Client: The target is the transcriptional repressor NrdR: MLGLVGNPDKQPWRSMQCPYCKENRHRDKVIDSRLTEGGTVIRRRRECPSCQRRYTTYERVEETVRLLVVKKDGTRAPYEREKLFGGLQRACWKRSISAEALTDIINEVEEQVFRQFDREVPSAFLGEAVALRLRKIDKIAYLRFASLYHEFQMVDDFIQEAKDILDRDKQEVDGQQELFHEPPTE

The starting binder is: GLSPRIERHPRRLRELADAFAGDEEDRDFARFLRAMAENPAFLRDYDRGDSREEQRRVFRRFLRAHLQ

Co-folded model of the target and the binder:
Amino acid sequence: MLGLVGNPDKQPWRSMQCPYCKENRHRDKVIDSRLTEGGTVIRRRRECPSCQRRYTTYERVEETVRLLVVKKDGTRAPYEREKLFGGLQRACWKRSISAEALTDIINEVEEQVFRQFDREVPSAFLGEAVALRLRKIDKIAYLRFASLYHEFQMVDDFIQEAKDILDRDKQEVDGQQELFHEPPTE
Amino acid sequence: GLSPRIERHPRRLRELADAFAGDEEDRDFARFLRAMAENPAFLRDYDRGDSREEQRRVFRRFLRAHLQ
């Protein structure tokens, strides 16, 4: 019965900002709630206490099956978009590549990963997917990014990769790059 | 060159640099390839490595110095 009434510091100020008057200090009033999309989305009709305008919100479970990244040593860690993006930003330091282009790369890789993997993704797959897209934009940034995964161990490996880049650029073939699954040096 | 291995790497790297130089968007990459081909101290140290681990160390040092 007494809930949060006597303690305003708990949670009462976090309310959705009204899209019309921009007020965000009062809890809006939910006047209707319905399940939609087969029960996976809650559609709510809300009323702003400040301007009395009404608006609709949708609540859905974020696609947040926690994807685990499996490293070469077999250890597992949660996938973190910010970590992958940070590595990409580092590789693109002082290169003329927009933040939008970097965001697009990450979005495309995430879509690919979430479609192909259920719970676990090899770290090599993530690295290769980013590298493949970055290679089409800036080959120096690509080299910096690939070096974070220690993919260039010997000069012959690097020479072979450069040849593979030339072949793919000519044919525009969308094939997985062998960079992160390098064959033995021979 | 004194050694066929030493001459083999510079020639291959120069050929790749030339192949990438024809496109303006690859200018920096072509320049990087040529810098490697035209660094005799690096290529000599790399070819003289007694083990793969020493060669990897020499190569990583070159990458760190030139990929900025």

Consultant: Every structure and change in binding discussed here is predicted, not measured.

Client: What happens with binder mutations F32M and Y46F?

Consultant: The calculation strongly disfavors them. F32 lies against target I140, L143 and F158, while Y46 touches target V155 and hydrogen-bonds to its backbone. With one ring and one hydroxyl gone, no reliable placement emerges, and either loss could be responsible.

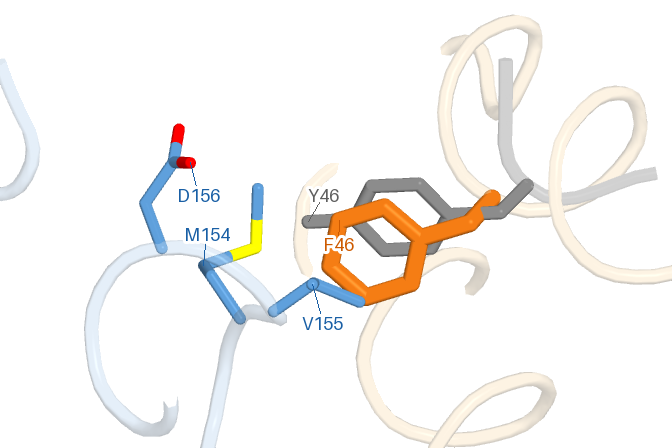
Y46F laid onto the earlier pose, with the old side chain gray, the new one orange and target M154, V155 and D156 blue. Dashes in these pictures mark polar contacts in a single prediction; the text follows the consensus of the predictions, so the two can differ.

Client: And D28Q with L67F?

Consultant: That pair is disfavored. Neutral Q28 gives up a salt bridge to target R95, and the larger F67 trades target L143 for R144. Binder R12 also loses its salt bridge to target D156, so poorer charge pairing may contribute.

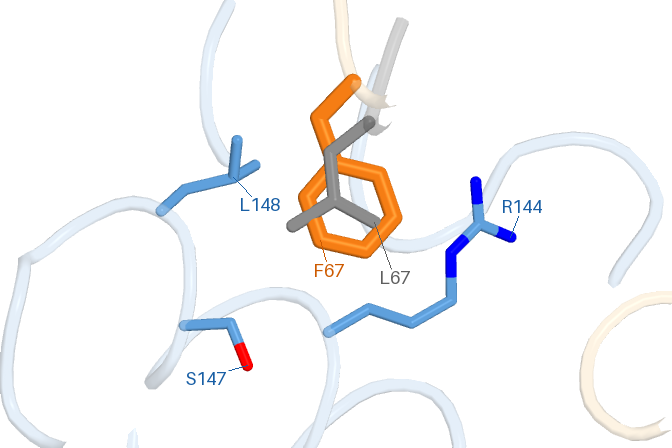
L67F near target R144, S147 and L148, with the old binder laid onto the new pose.

Client: How about L13Y, F29N and M36L?

Consultant: They are heavily disfavored, leaving no dependable pose. All three original residues touch target F158; L13 also reaches target I159, and F29 target K139 and L143. Small, polar asparagine probably covers this greasy patch poorly, though its effect is not isolated.

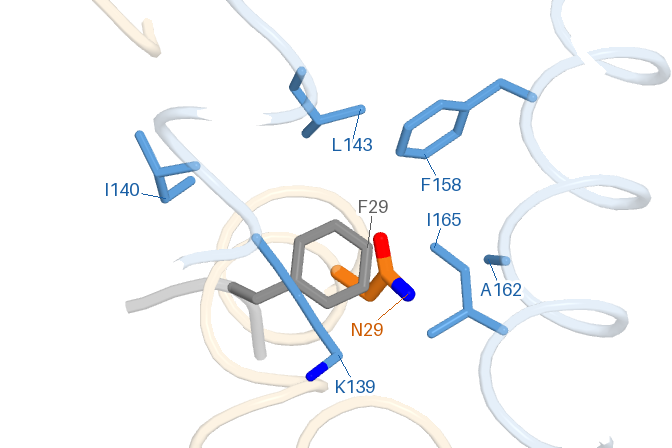
F29N on the earlier pose, near target K139, L143 and F158.

Client: What about F20V, F32I and F59E?

Consultant: This variant is strongly disfavored and cannot be placed with confidence. F20 meets target K139, A162, I165 and L166, F32 sits by target I140, and F59 covers target F152 through V155 and F158. Removing rings from three helices at once may cost too much packing.

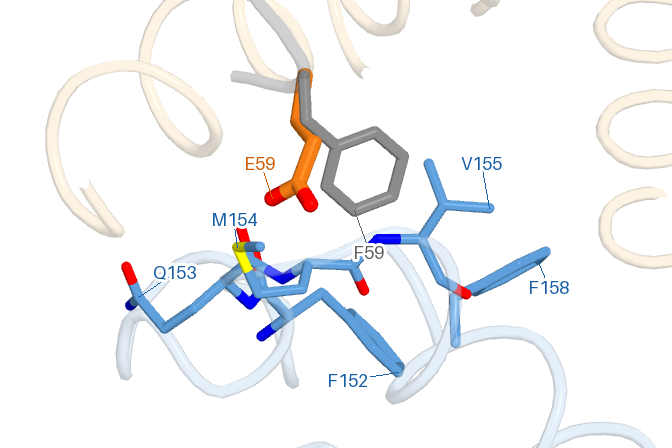
F59E on the earlier pose, near target F152, M154 and F158.

Client: And F20Y with F59K?

Consultant: The calculation disfavors these by a wide margin. A hydroxyl enters the mostly nonpolar site by target I165 and L166, and a flexible, charged chain replaces the ring against target F152 and F158. Without a trustworthy pose, their new contacts are unknown.

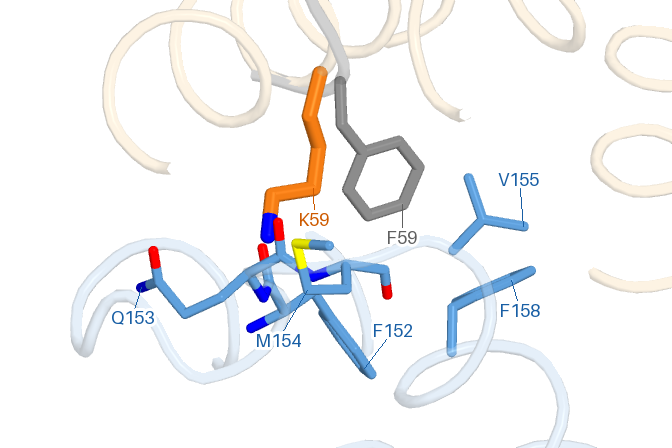
F59K on the earlier pose, beside target F152, V155 and F158.

Client: What do H9S and F29M do?

Consultant: Together they are strongly disfavored, and the binder's placement becomes uncertain. H9 touches target V155 and hydrogen-bonds to D156, which serine may be too short to reach. Methionine stays hydrophobic but may fit target L143 and F158 less well than a flat ring.

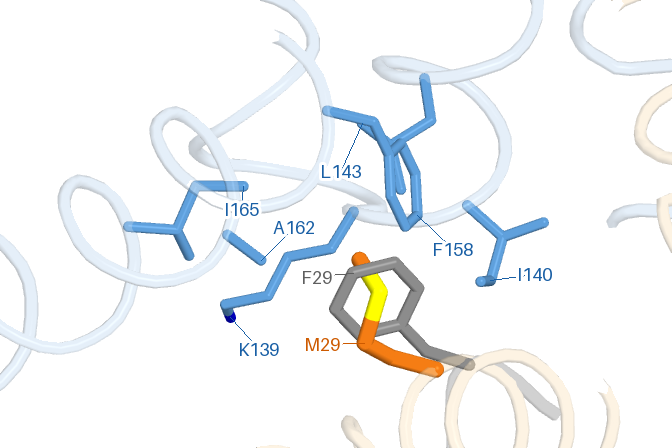
F29M among target K139, I140, L143 and F158.

Client: How do Q55K and R56Q fare?

Consultant: They are favored, and this variant becomes the running best. In the binder's fourth helix, position 55 still touches target M154 and position 56 still touches Q153. A positive charge moves by one residue, but the contacts do not explain the gain.

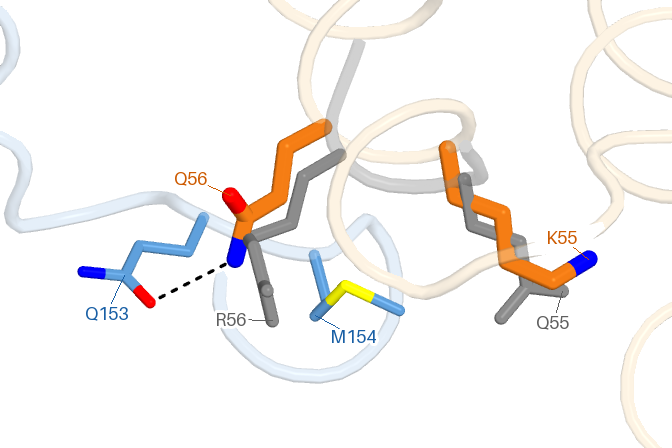
Q55K and R56Q beside target Q153 and M154.

Client: On that background, what about A19P, F20K and F59Y?

Consultant: The combination is heavily disfavored, with no reliable pose. A19 and F20 both rest against target L166; proline could distort their helix, and lysine brings charge near target K139. Y59 adds a hydroxyl to the ring that meets target F152 and F158. Any of these could matter.

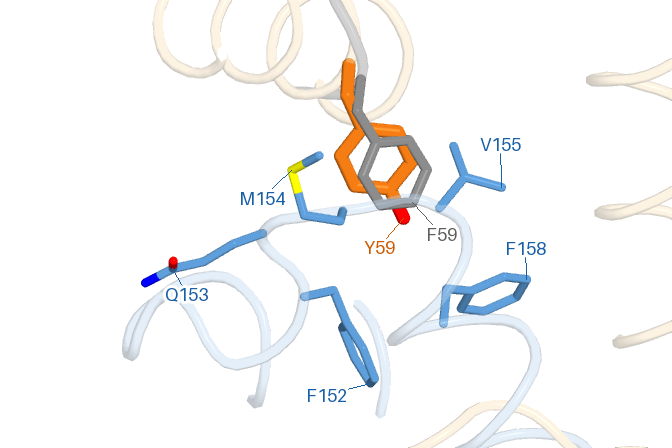
F59Y on the earlier pose, near target F152, M154 and F158.

Client: And E25K, F32Y and R60K?

Consultant: The calculation disfavors them. Position 25 has no lasting target contact either way, and K60 gains a hydrogen bond to target H150. Y32 keeps target F158 but loses I140 and L143, suggesting that a hydroxyl suits those aliphatic neighbours poorly.

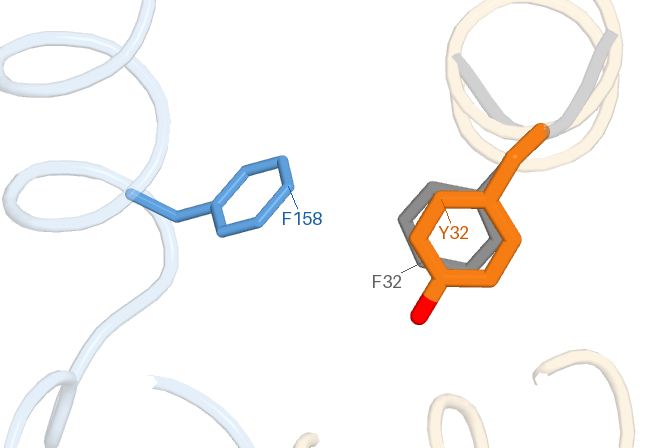
F32Y beside target F158, with the old binder laid onto the new pose.

Client: What comes of R12Q, D50A and F59D?

Consultant: This set is favored and carries forward into the running best. Q12 keeps the contact with target I159, and loop position 50 stays off the interface. D59 gives up target F152 and F158 but retains M154 and V155, adding a hydrogen bond to the V155 backbone. That bond may offset the missing ring, though no mutation can be credited alone. Elsewhere, binder H9 and F29 gain packing against target D156 and I140 respectively, while binder F32 loses target L143 and F158, and binder Y46 loses its backbone bond.

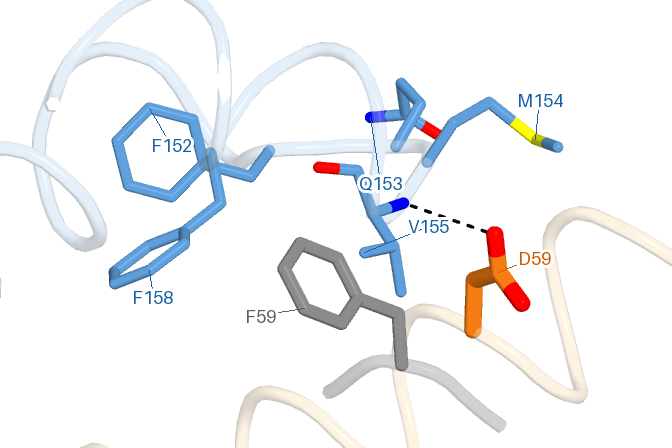
F59D with target F152, M154, V155 and F158.

Client: From there, how do Q56T and L63Y do?

Consultant: They are strongly disfavored. T56 leaves target Q153 and M154 and only grazes L148. Position 63 abandons target F152, V155 and F158 for W93 and R144. The tyrosine's new hydrogen bond to the target W93 backbone apparently does not make up for the losses.

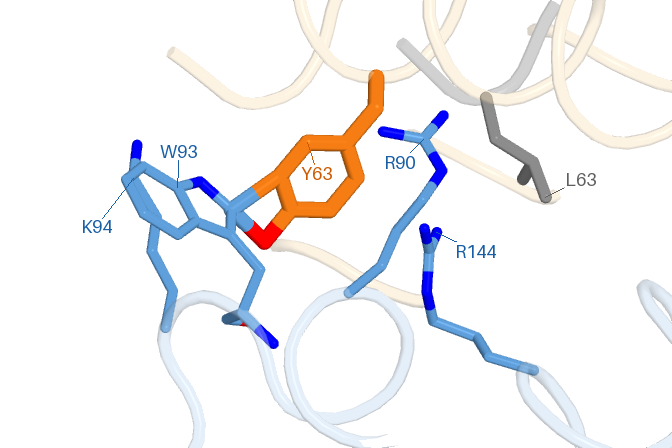
L63Y near target W93 and R144, with the old binder laid onto the new pose.

Client: What about H9L with F20L?

Consultant: The calculation heavily disfavors the pair and finds no convincing placement. Leucine cannot reproduce H9's hydrogen bond to target D156, and it may be too small to span target K139, I165 and L166 as F20 does.

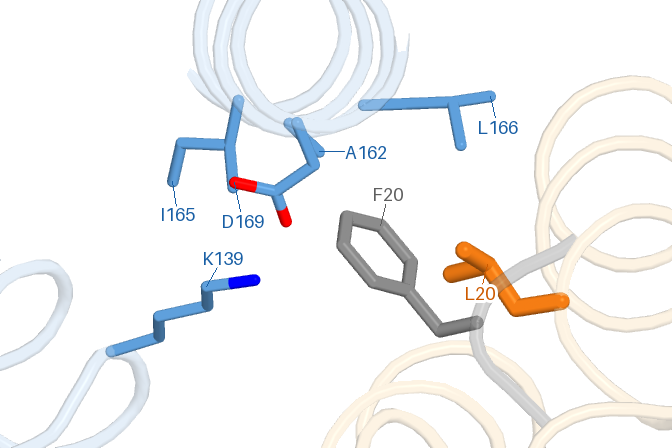
F20L near target K139, I165 and L166.

Client: And Q56L, R64L and Q68V?

Consultant: These are disfavored by a large margin. Position 56 swaps target Q153 and M154 for L148, position 64 loses a faint contact with target E151, and the previously free position 68 merely brushes target W93 and K94. The added hydrophobic surface seems to find little to bury against.

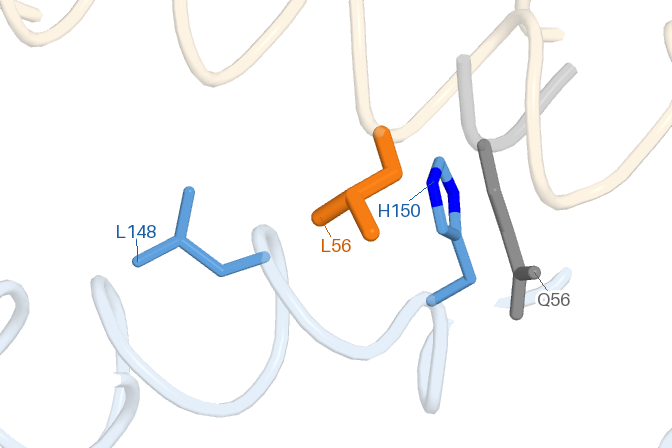
Q56L near target L148 and H150, with the old binder laid onto the new pose.

Client: How about R8L, D26Y and D28L?

Consultant: That variant is strongly disfavored, and its pose is unresolved. Binder R8, D26 and D28 form salt bridges with target D156, K139 and R95 respectively. None of the replacements is charged, which suggests these pairs collectively help orient the binder.

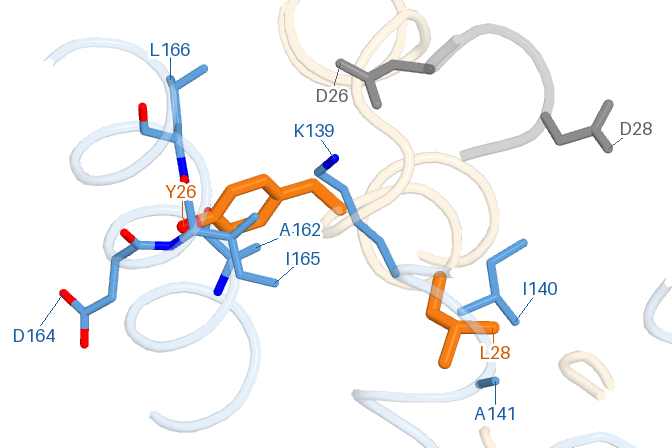
D26Y and D28L on the earlier pose, with target K139, I140 and I165.

Client: What happens with D23Q and R52N?

Consultant: The calculation favors them, making this the running best. Neither original residue holds a steady target contact, and Q23, in a loop, still has none. N52 lies against target E151 and hydrogen-bonds to it and Q153, so its short amide plausibly suits that polar loop. Binder F42, Y46 and Q56 also gain target F158, F152 and L148 respectively, while binder L67 loses target R144. The two mutations' shares cannot be separated.

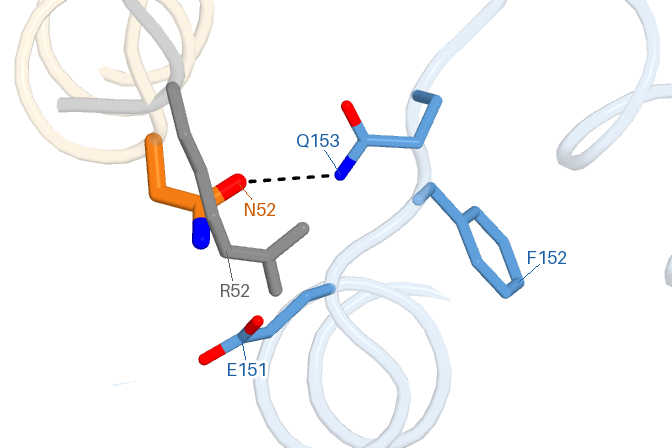
R52N beside target E151, F152 and Q153, with the old binder laid onto the new pose.

Client: Which design is best overall?

Consultant: That latest variant, which the calculation strongly favors over the start and models with a confident interface. It carries R12Q, D23Q, D50A, R52N, Q55K, R56Q and F59D: GLSPRIERHPRQLRELADAFAGQEEDRDFARFLRAMAENPAFLRDYDRGASNEEKQRVDRRFLRAHLQ

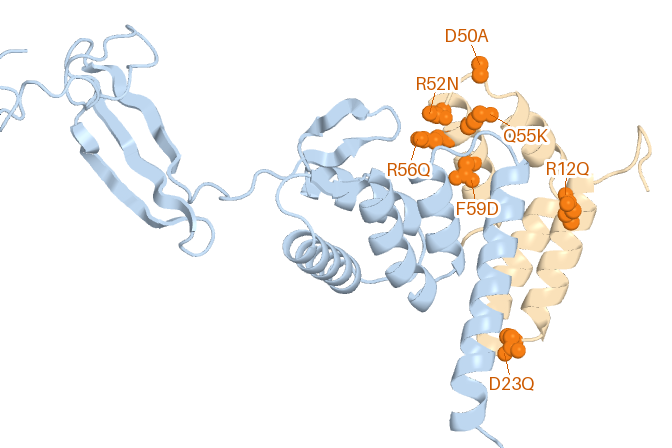
The final complex, with the target pale blue, the binder pale orange and side chains that differ from the start as orange spheres.

Client: So what does this target want from a binder?

Consultant: The predictions favor hydrophobic cover for the target's helices. Binder L13 and L16 meet target I159, binder F20 meets target I165 and L166, binder F29 and F32 meet target I140, and binder M36, F42 and Y46 gather at target F158. Around that core, they favor keeping binder R8 and H9 opposite target D156, and an acid at binder position 26 opposite target K139.

Along the binder's fourth helix, they favor polar side chains. In the final model, N52 and K55 hydrogen-bond to the target loop around Q153, and D59 now forms a salt bridge with target R144, while binder D47 bonds to the target V155 backbone.

The changes to avoid appear to be replacing binder rings F20, F29 or F32, even conservatively, stripping out several salt bridges, and making the fourth helix's polar positions greasy. Each of those lessons comes from combined mutations, so the role of any single residue remains an inference.